User: The target is crossover junction endodeoxyribonuclease RuvC from a Candidatus Uhrbacteria bacterium.

Target sequence: MSEQGYILMGLDPGYGRMGFGVIFVNAGKVELVDYGVMVTTSGDAFENRLLSLANDLGNLFAHHKPHAVAIEKLFFGKSSSTAMHVSEARGVALLMAAQAGTPVFEFTPAQIKKALTGNGAATKSGVQKMVKEFLNLPKPPKPDDAADALAAAIALSNKKW

Starting minibinder: MITIEDLEEIERRVGHKYSMGDQIAIKQAIEQGLTGEEALEFLEEFSSDEFYEVVLKEWKELQ

Co-folded model of the target and the binder:
């Protein structure tokens, strides 16, 4: 195993907000680097909200230079304007990863849960507790969007890729 | 009550010392025009605990 570590990023797409988490992986151990949520102004035209997101993502990729990005795989049971907007925001994230040359790996919620807890049907709080434990934090990260993004990054760190 | 000008001054003074997640949070509060309790609630929710406490400290010093 290489002693030189690498950076992974996780993204949690949402309507008007996208969580991100950044971890450093070295010798099978993970460390927190950064996390947050990209929130857009609700009054802006949707295309300007996407532009703001693209700018924030571009800055994150340029600064952290992740070796790979994990994005939660989405499944919509019905079409709605919110579901379409989430898919469009997710498309921007994919575009920005591609522009940065960063490989993208998609995970279902069950895959993330299994990677963190060993149980694909684990509760949200169970996953967040494991995020806290993996990253050696005094409490789970907030808000949930950022915690979920970190969970995706940790799942990627456990994947042979 | 904390103003946009307060938030801008705080971002200029200390933002660069904190993570990109924290910098995004305060810049978004400014862009959204949040003030008073709305601004503080936004920052409490979307920035780290450490950054939120620094915002409160810096705001008190601006008074």
């Amino acid at each position: 195993m290489s002693e030189q570590g690498y950076i992974l990023m996780g993204l949690d797409p949402g309507y008007g907000r996208m969580g991100f988490g950044v971890i450093f992986v070295n010798a099978g151990k993970v460390e927190l680097v950064d996390y947050g949520v990209m929130v857009t102004t609700s009054g802006d035209a949707f295309e300007n909200r996407l532009l703001s997101l693209a700018n924030d993502l571009g800055n994150l990729f340029a600064h952290h230079k992740p070796h790979a990005v994990a994005i939660e795989k989405l499944f919509f049971g019905k079409s709605s304007s919110t579901a379409m907007h989430v898919s469009e925001a997710r498309g921007v994230a994919l575009l920005m990863a591609a522009q940065a040359g960063t490989p993208v790996f998609e995970f279902t919620p069950a895959q993330i849960k299994k990677a963190l807890t060993g149980n694909g049907a684990a509760t949200k709080s169970g996953v967040q507790k494991m995020v806290k434990e993996f990253l050696n934090l005094p409490k789970p990260p907030k808000p949930d969007d950022a915690a979920d993004a970190l969970a995706a990054a940790i799942a990627l760190s456990n994947k042979k890729w | 009550m904390i103003t946009i000008e307060d938030l801008e001054e705080i971002e200029r003074r200390v933002g660069h010392k904190y993570s990109m997640g924290d910098q995004i949070a305060i810049k978004q509060a400014i862009e959204q025009g949040l003030t008073g309790e709305e601004a503080l609630e936004f920052l409490e929710e979307f920035s780290s605990d450490e950054f939120y406490e620094v915002v409160l400290k810096e705001w008190k010093e601006l008074q």

Model: All structures and binding effects here are model predictions, not experimental findings.

User: The starting binder is the template. Is predicted binding tighter, looser or the same with methionine 20 to glutamine, glutamate 45 to glutamine and phenylalanine 46 to tyrosine?

Model: Looser. Gln20 keeps the backbone hydrogen bond to target Asp34 but loses packing against Asn59. Both Gln45 and Tyr46 lose contact with target Arg17. No single replacement can be blamed.

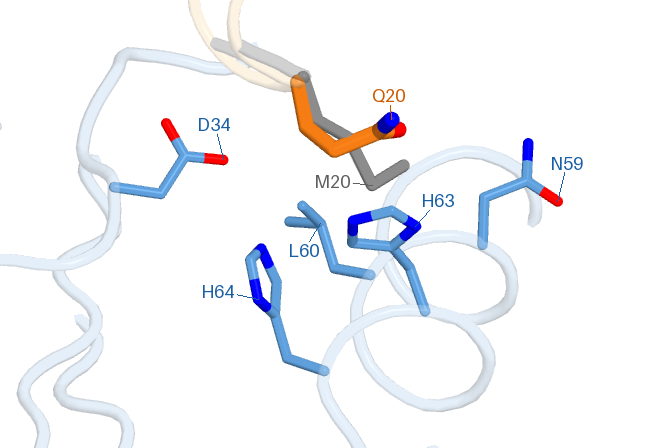
Methionine 20 to glutamine near target Asp34, Leu60 and His63, with the old side chain gray, the new orange and target residues blue. Each close-up shows one of several predicted models, with close polar atoms joined by dashes; only those that persist from model to model count as bonds in the text.

User: Which way does predicted binding move with glutamate 31 to isoleucine, phenylalanine 42 to tyrosine and aspartate 49 to leucine?

Model: Sharply downward, with no reliable pose. In the template, Glu31 sits near the like-charged target Asp44, Phe42 rests on Val39, and Asp49 pairs with Lys139 and Lys142. Losing those salt bridges may contribute.

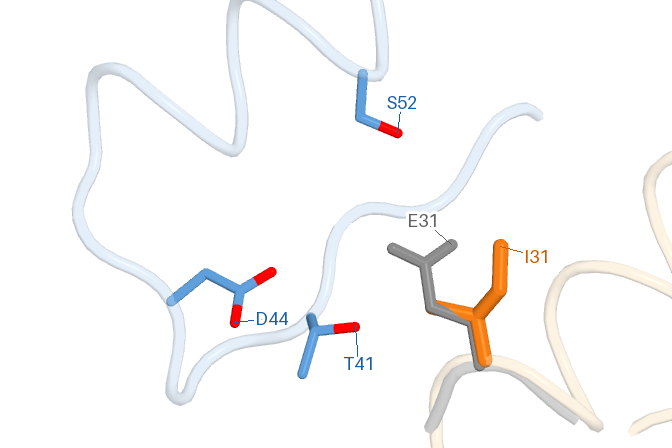
Glutamate 31 to isoleucine near target Thr41, Asp44 and Ser52.

User: Does predicted binding rise after methionine 20 to isoleucine, phenylalanine 46 to tryptophan and serine 48 to aspartate?

Model: No, it falls steeply, and the placement is uncertain. This step alters packing against target Leu60 and Val37 along with a loop residue, so the cause is unresolved.

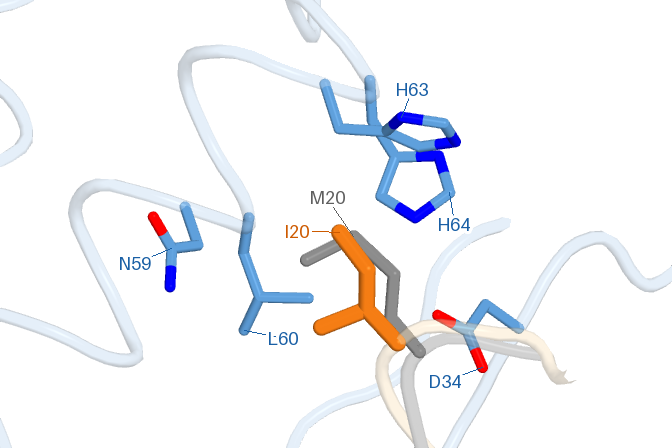
Methionine 20 to isoleucine near target Asn59, Leu60 and His63.

User: What is the predicted verdict on serine 48 to phenylalanine alone?

Model: Much looser, with no dependable pose. Ser48 only grazes target Tyr35, so lost contacts explain little. The binder's loop may not accommodate a bulky ring.

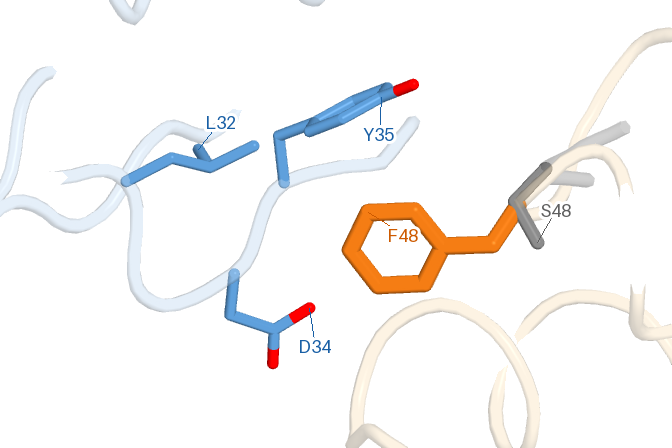
Serine 48 to phenylalanine near target Asp34 and Tyr35.

User: Where does modelled binding go with methionine 20 to phenylalanine?

Model: Far downward. Met20, in the binder's second helix, lies against target Asn59, Leu60 and His63. The ring yields no trustworthy pose on this template, and the contacts do not say why.

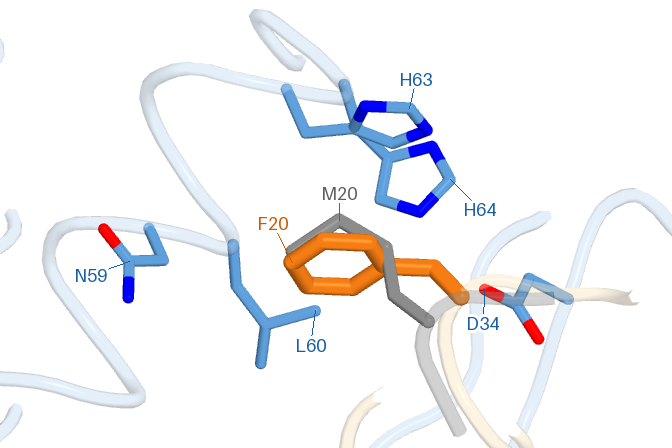
Methionine 20 to phenylalanine near target Asn59, Leu60 and His63.

User: Is binding expected to rise after glutamine 28 to arginine?

Model: No, it stays about flat. Like the glutamine, Arg28 packs on target Val39 and hydrogen-bonds to its backbone. An added salt bridge to Asp56 brings no clear gain, so the template keeps Gln28.

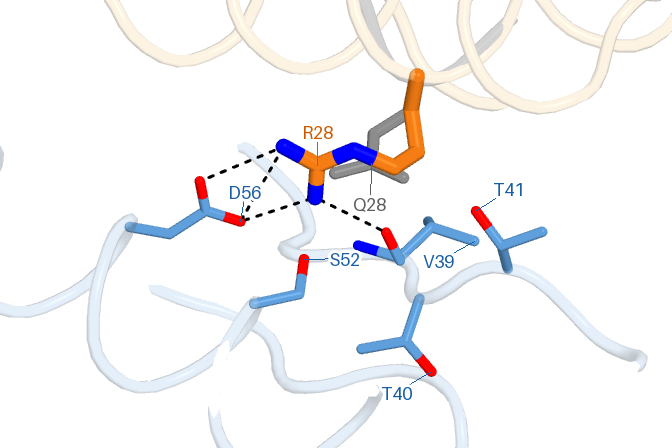
Glutamine 28 to arginine near target Val39 and Asp56.

User: Is glutamine 28 to methionine predicted to be tighter, looser or the same?

Model: Much looser, without a settled pose. Methionine cannot donate the hydrogen bond that glutamine and arginine both offer the backbone of target Val39, which suggests that bond matters.

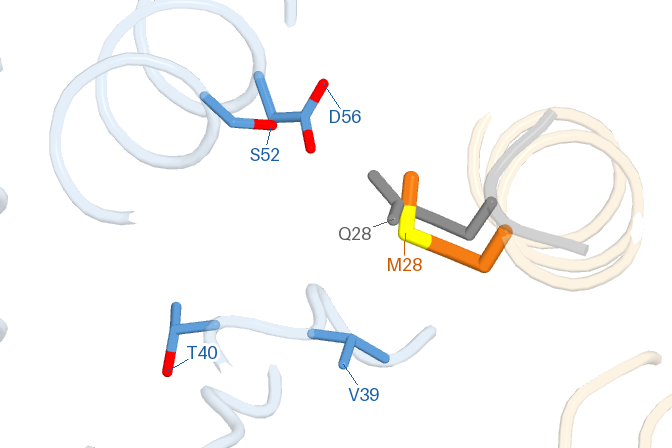
Glutamine 28 to methionine near target Val39 and Thr40.

User: Which direction does computed binding take with isoleucine 24 to tyrosine?

Model: Downward, and the pose is doubtful. Binder Ile24 nestles against target Phe20 and Met38, a hydrophobic patch that may lack room for tyrosine.

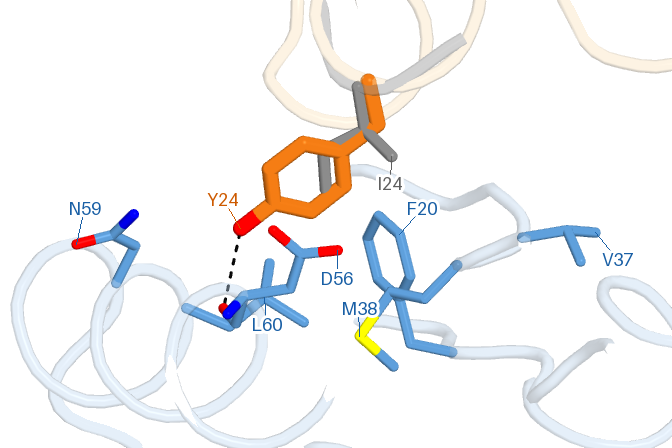
Isoleucine 24 to tyrosine near target Phe20 and Met38.

User: Does predicted binding rise after aspartate 49 to asparagine?

Model: No, it falls. The salt bridges to target Lys139 and Lys142 dwindle to glancing contact, and binder Phe46 slips off target Val39. Asparagine is similar in size but neutral, so the charge probably matters.

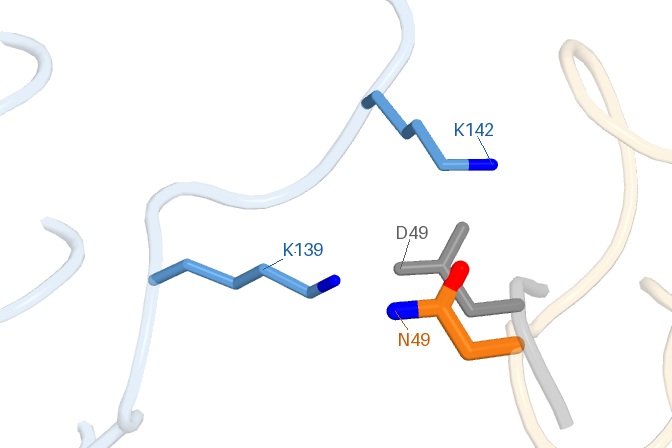
Aspartate 49 to asparagine near target Lys139 and Lys142.

User: What is the modelled verdict on glutamate 45 to serine?

Model: About the same. Ser45 gives up the salt bridge to target Arg17 and merely brushes Lys142 and Pro143. That bridge appears dispensable, though the template retains Glu45.

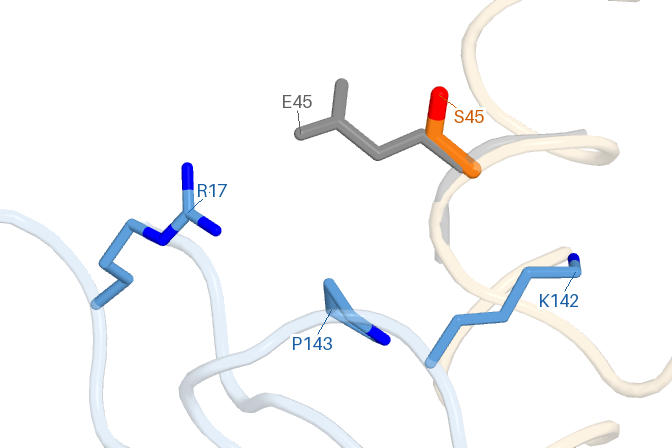
Glutamate 45 to serine near target Arg17, Lys142 and Pro143.

User: Which way does predicted binding move with phenylalanine 46 to leucine?

Model: Upward, and Leu46 enters the template. From the binder's third helix, phenylalanine reaches target Arg17, Val37, Val39 and Pro143, while leucine packs only on Val37 and Pro143. A smaller hydrophobic side chain may fit more comfortably despite touching less.

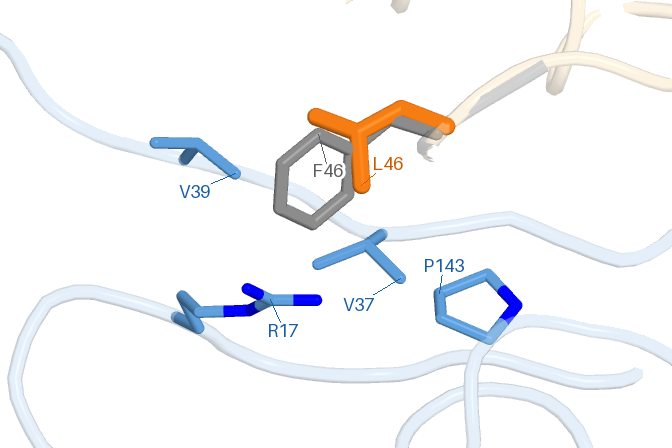
Phenylalanine 46 to leucine near target Arg17, Val37, Val39 and Pro143.

User: Does computed binding rise after isoleucine 24 to leucine, glutamate 31 to arginine and glutamine 32 to asparagine?

Model: Yes, it rises, and all three join the template. Leu24 keeps target Met38 but leaves Phe20 and Leu60. Where Glu31 skimmed target Ser52, Arg31 forms a salt bridge with Asp56. Asn32 adds a hydrogen bond to its packing on target Thr41, and binder Gln28 gains one to the backbone of target Val37. The charge reversal suits this acidic neighborhood, but the credit cannot be divided.

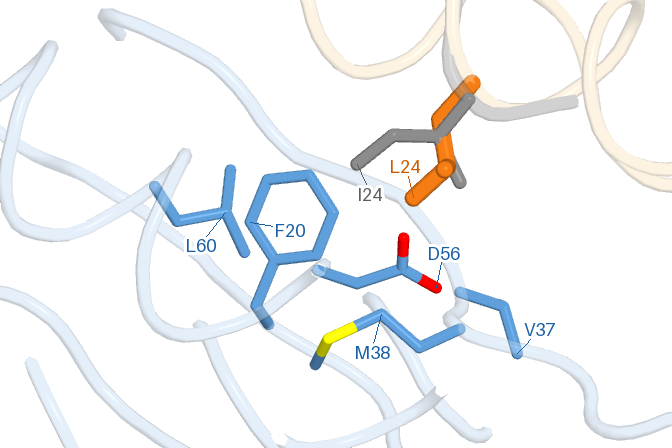
Isoleucine 24 to leucine near target Phe20, Met38 and Leu60.

User: Is predicted binding tighter, looser or the same with leucine 24 to proline?

Model: Far looser, with no credible pose. Proline likely disrupts the binder's second helix as well as the packing against target Met38.

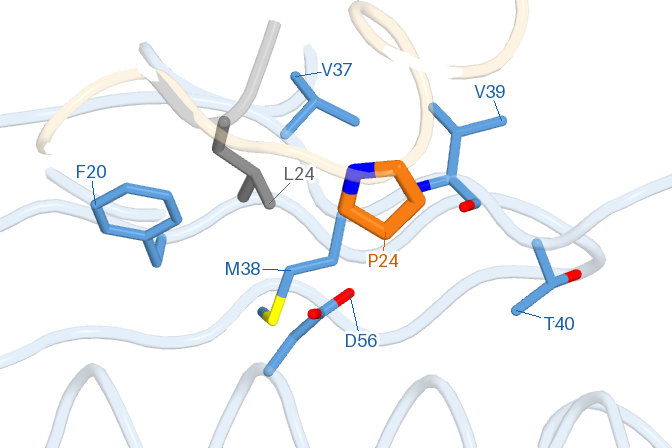
Leucine 24 to proline, overlaid on the template's pose, near target Val37 and Met38.

User: On this template, where does modelled binding go with glutamine 28 to arginine?

Model: Steeply downward. Arg28 keeps target Val39 and gains Ser52 and Asp56, but loses Met38 and the backbone bond to Val37. Binder Leu24 shifts from target Met38 to Phe20, and binder Arg31 loses its bridge to target Asp56. The arginines seem to compete, which would explain why this replacement was harmless before Arg31 arrived.

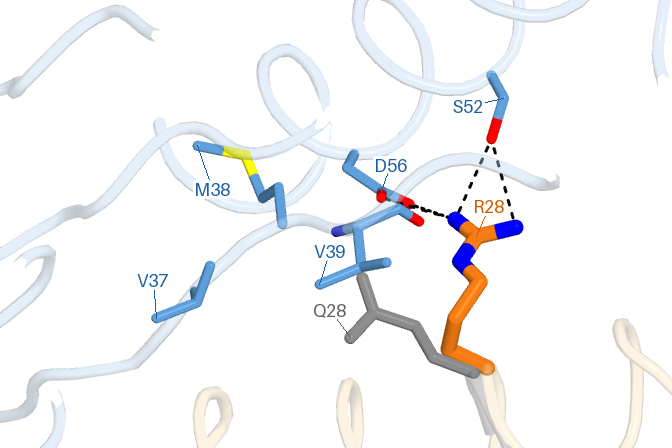
Glutamine 28 to arginine near target Val37, Val39, Ser52 and Asp56.

User: Is binding expected to rise with methionine 20 to phenylalanine on this template?

Model: Yes, it rises, and the replacement is kept. The ring preserves methionine's packing on target Asn59, Leu60 and His63 and also reaches the target's own Phe20, while its backbone bonds to Asp34. Binder Arg31 gains a hydrogen bond to the backbone of target Val39. Since the same replacement fared badly earlier, the intervening changes presumably make room, perhaps through Leu24 withdrawing from target Phe20 and Leu60.

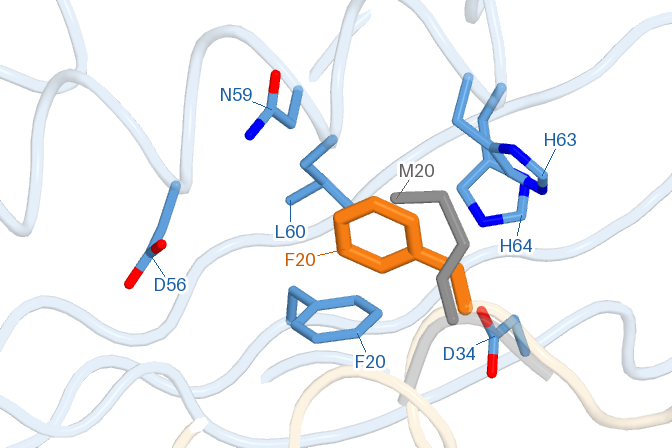
Methionine 20 to phenylalanine near target Phe20, Asp34, Leu60 and His63.

User: What is the predicted verdict on leucine 24 to glutamine?

Model: Much looser. Gln24 trades packing on target Met38 for a hydrogen bond to Asp56, and binder Arg31 adds one to target Ser52. These polar contacts apparently cannot make up for the hydrophobic one.

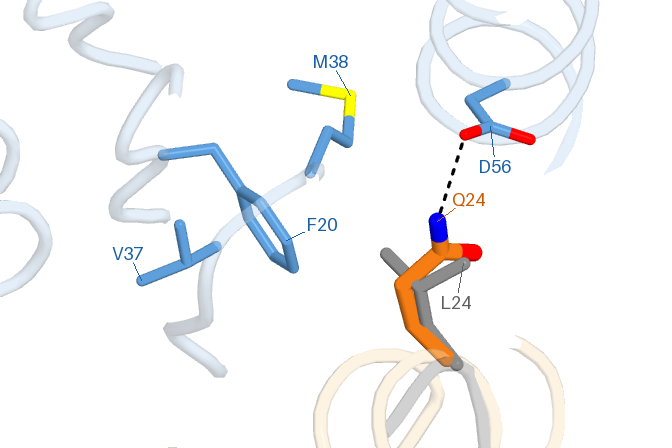
Leucine 24 to glutamine near target Met38 and Asp56.

User: Which direction does computed binding take with serine 19 to alanine, leucine 24 to phenylalanine and glutamate 44 to glycine?

Model: Far downward, leaving no convincing pose. Alanine lacks the hydroxyl Ser19 offers target Asp34, phenylalanine may crowd target Met38, and glycine may loosen the helix whose backbone bonds to target Lys142. Their effects cannot be separated.

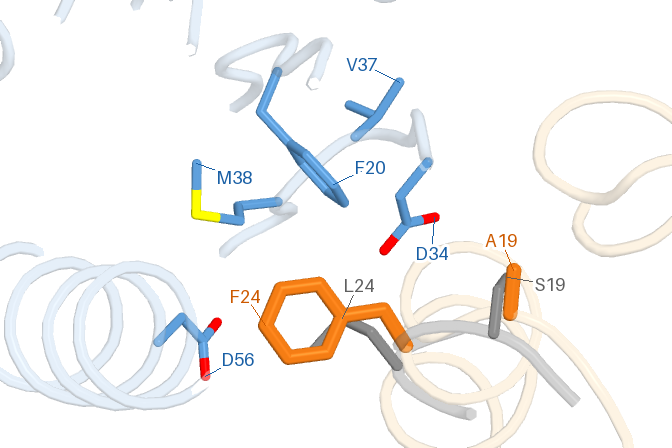
Leucine 24 to phenylalanine and serine 19 to alanine near target Phe20, Asp34 and Met38.

User: Which design is best overall, and what does this target want?

Model: The current template, carrying Phe20, Leu24, Arg31, Asn32 and Leu46, is predicted to bind far better than the start, with a confidently modelled interface.

Final sequence: MITIEDLEEIERRVGHKYSFGDQLAIKQAIRNGLTGEEALEFLEELSSDEFYEVVLKEWKELQ

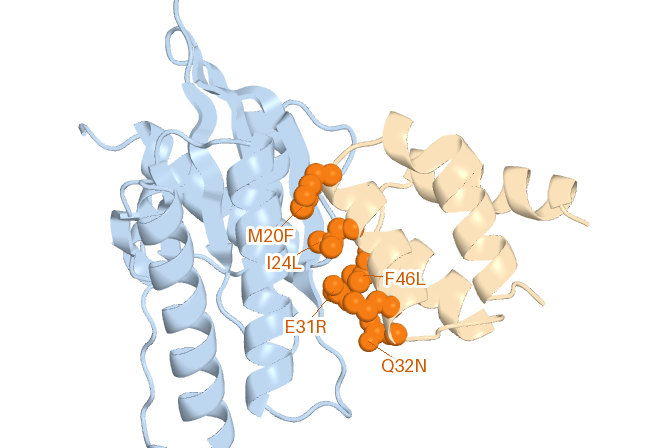
The final complex, with the target pale blue, the binder pale orange and side chains that differ from the start as orange spheres.

The predictions favor hydrophobic side chains fitted to their surroundings: binder Leu24 on target Met38, binder Leu46 between target Val37 and Pro143, and binder Phe20 against target Phe20, Leu60 and His63, though that ring helps only alongside the other replacements. Binder Phe42 remains on target Val39.

Among polar contacts, they favor binder Gln28 bonding to the target backbone at Val37 and Val39, and a negative charge at binder position 49 facing target Lys139 and Lys142. Binder Arg31 and Asn32 meet target Asp56 and Thr41, although neither is tested alone. Binder Ser19 and the backbone at 20 and 21 hold target Asp34, while the binder backbone at 44 and 47 holds target Lys142. Position 45 seems tolerant.

In the binder, the predictions argue against proline, glutamine or tyrosine at 24, methionine at 28, a bulky ring at 48, neutralizing 49, and arginines at both 28 and 31.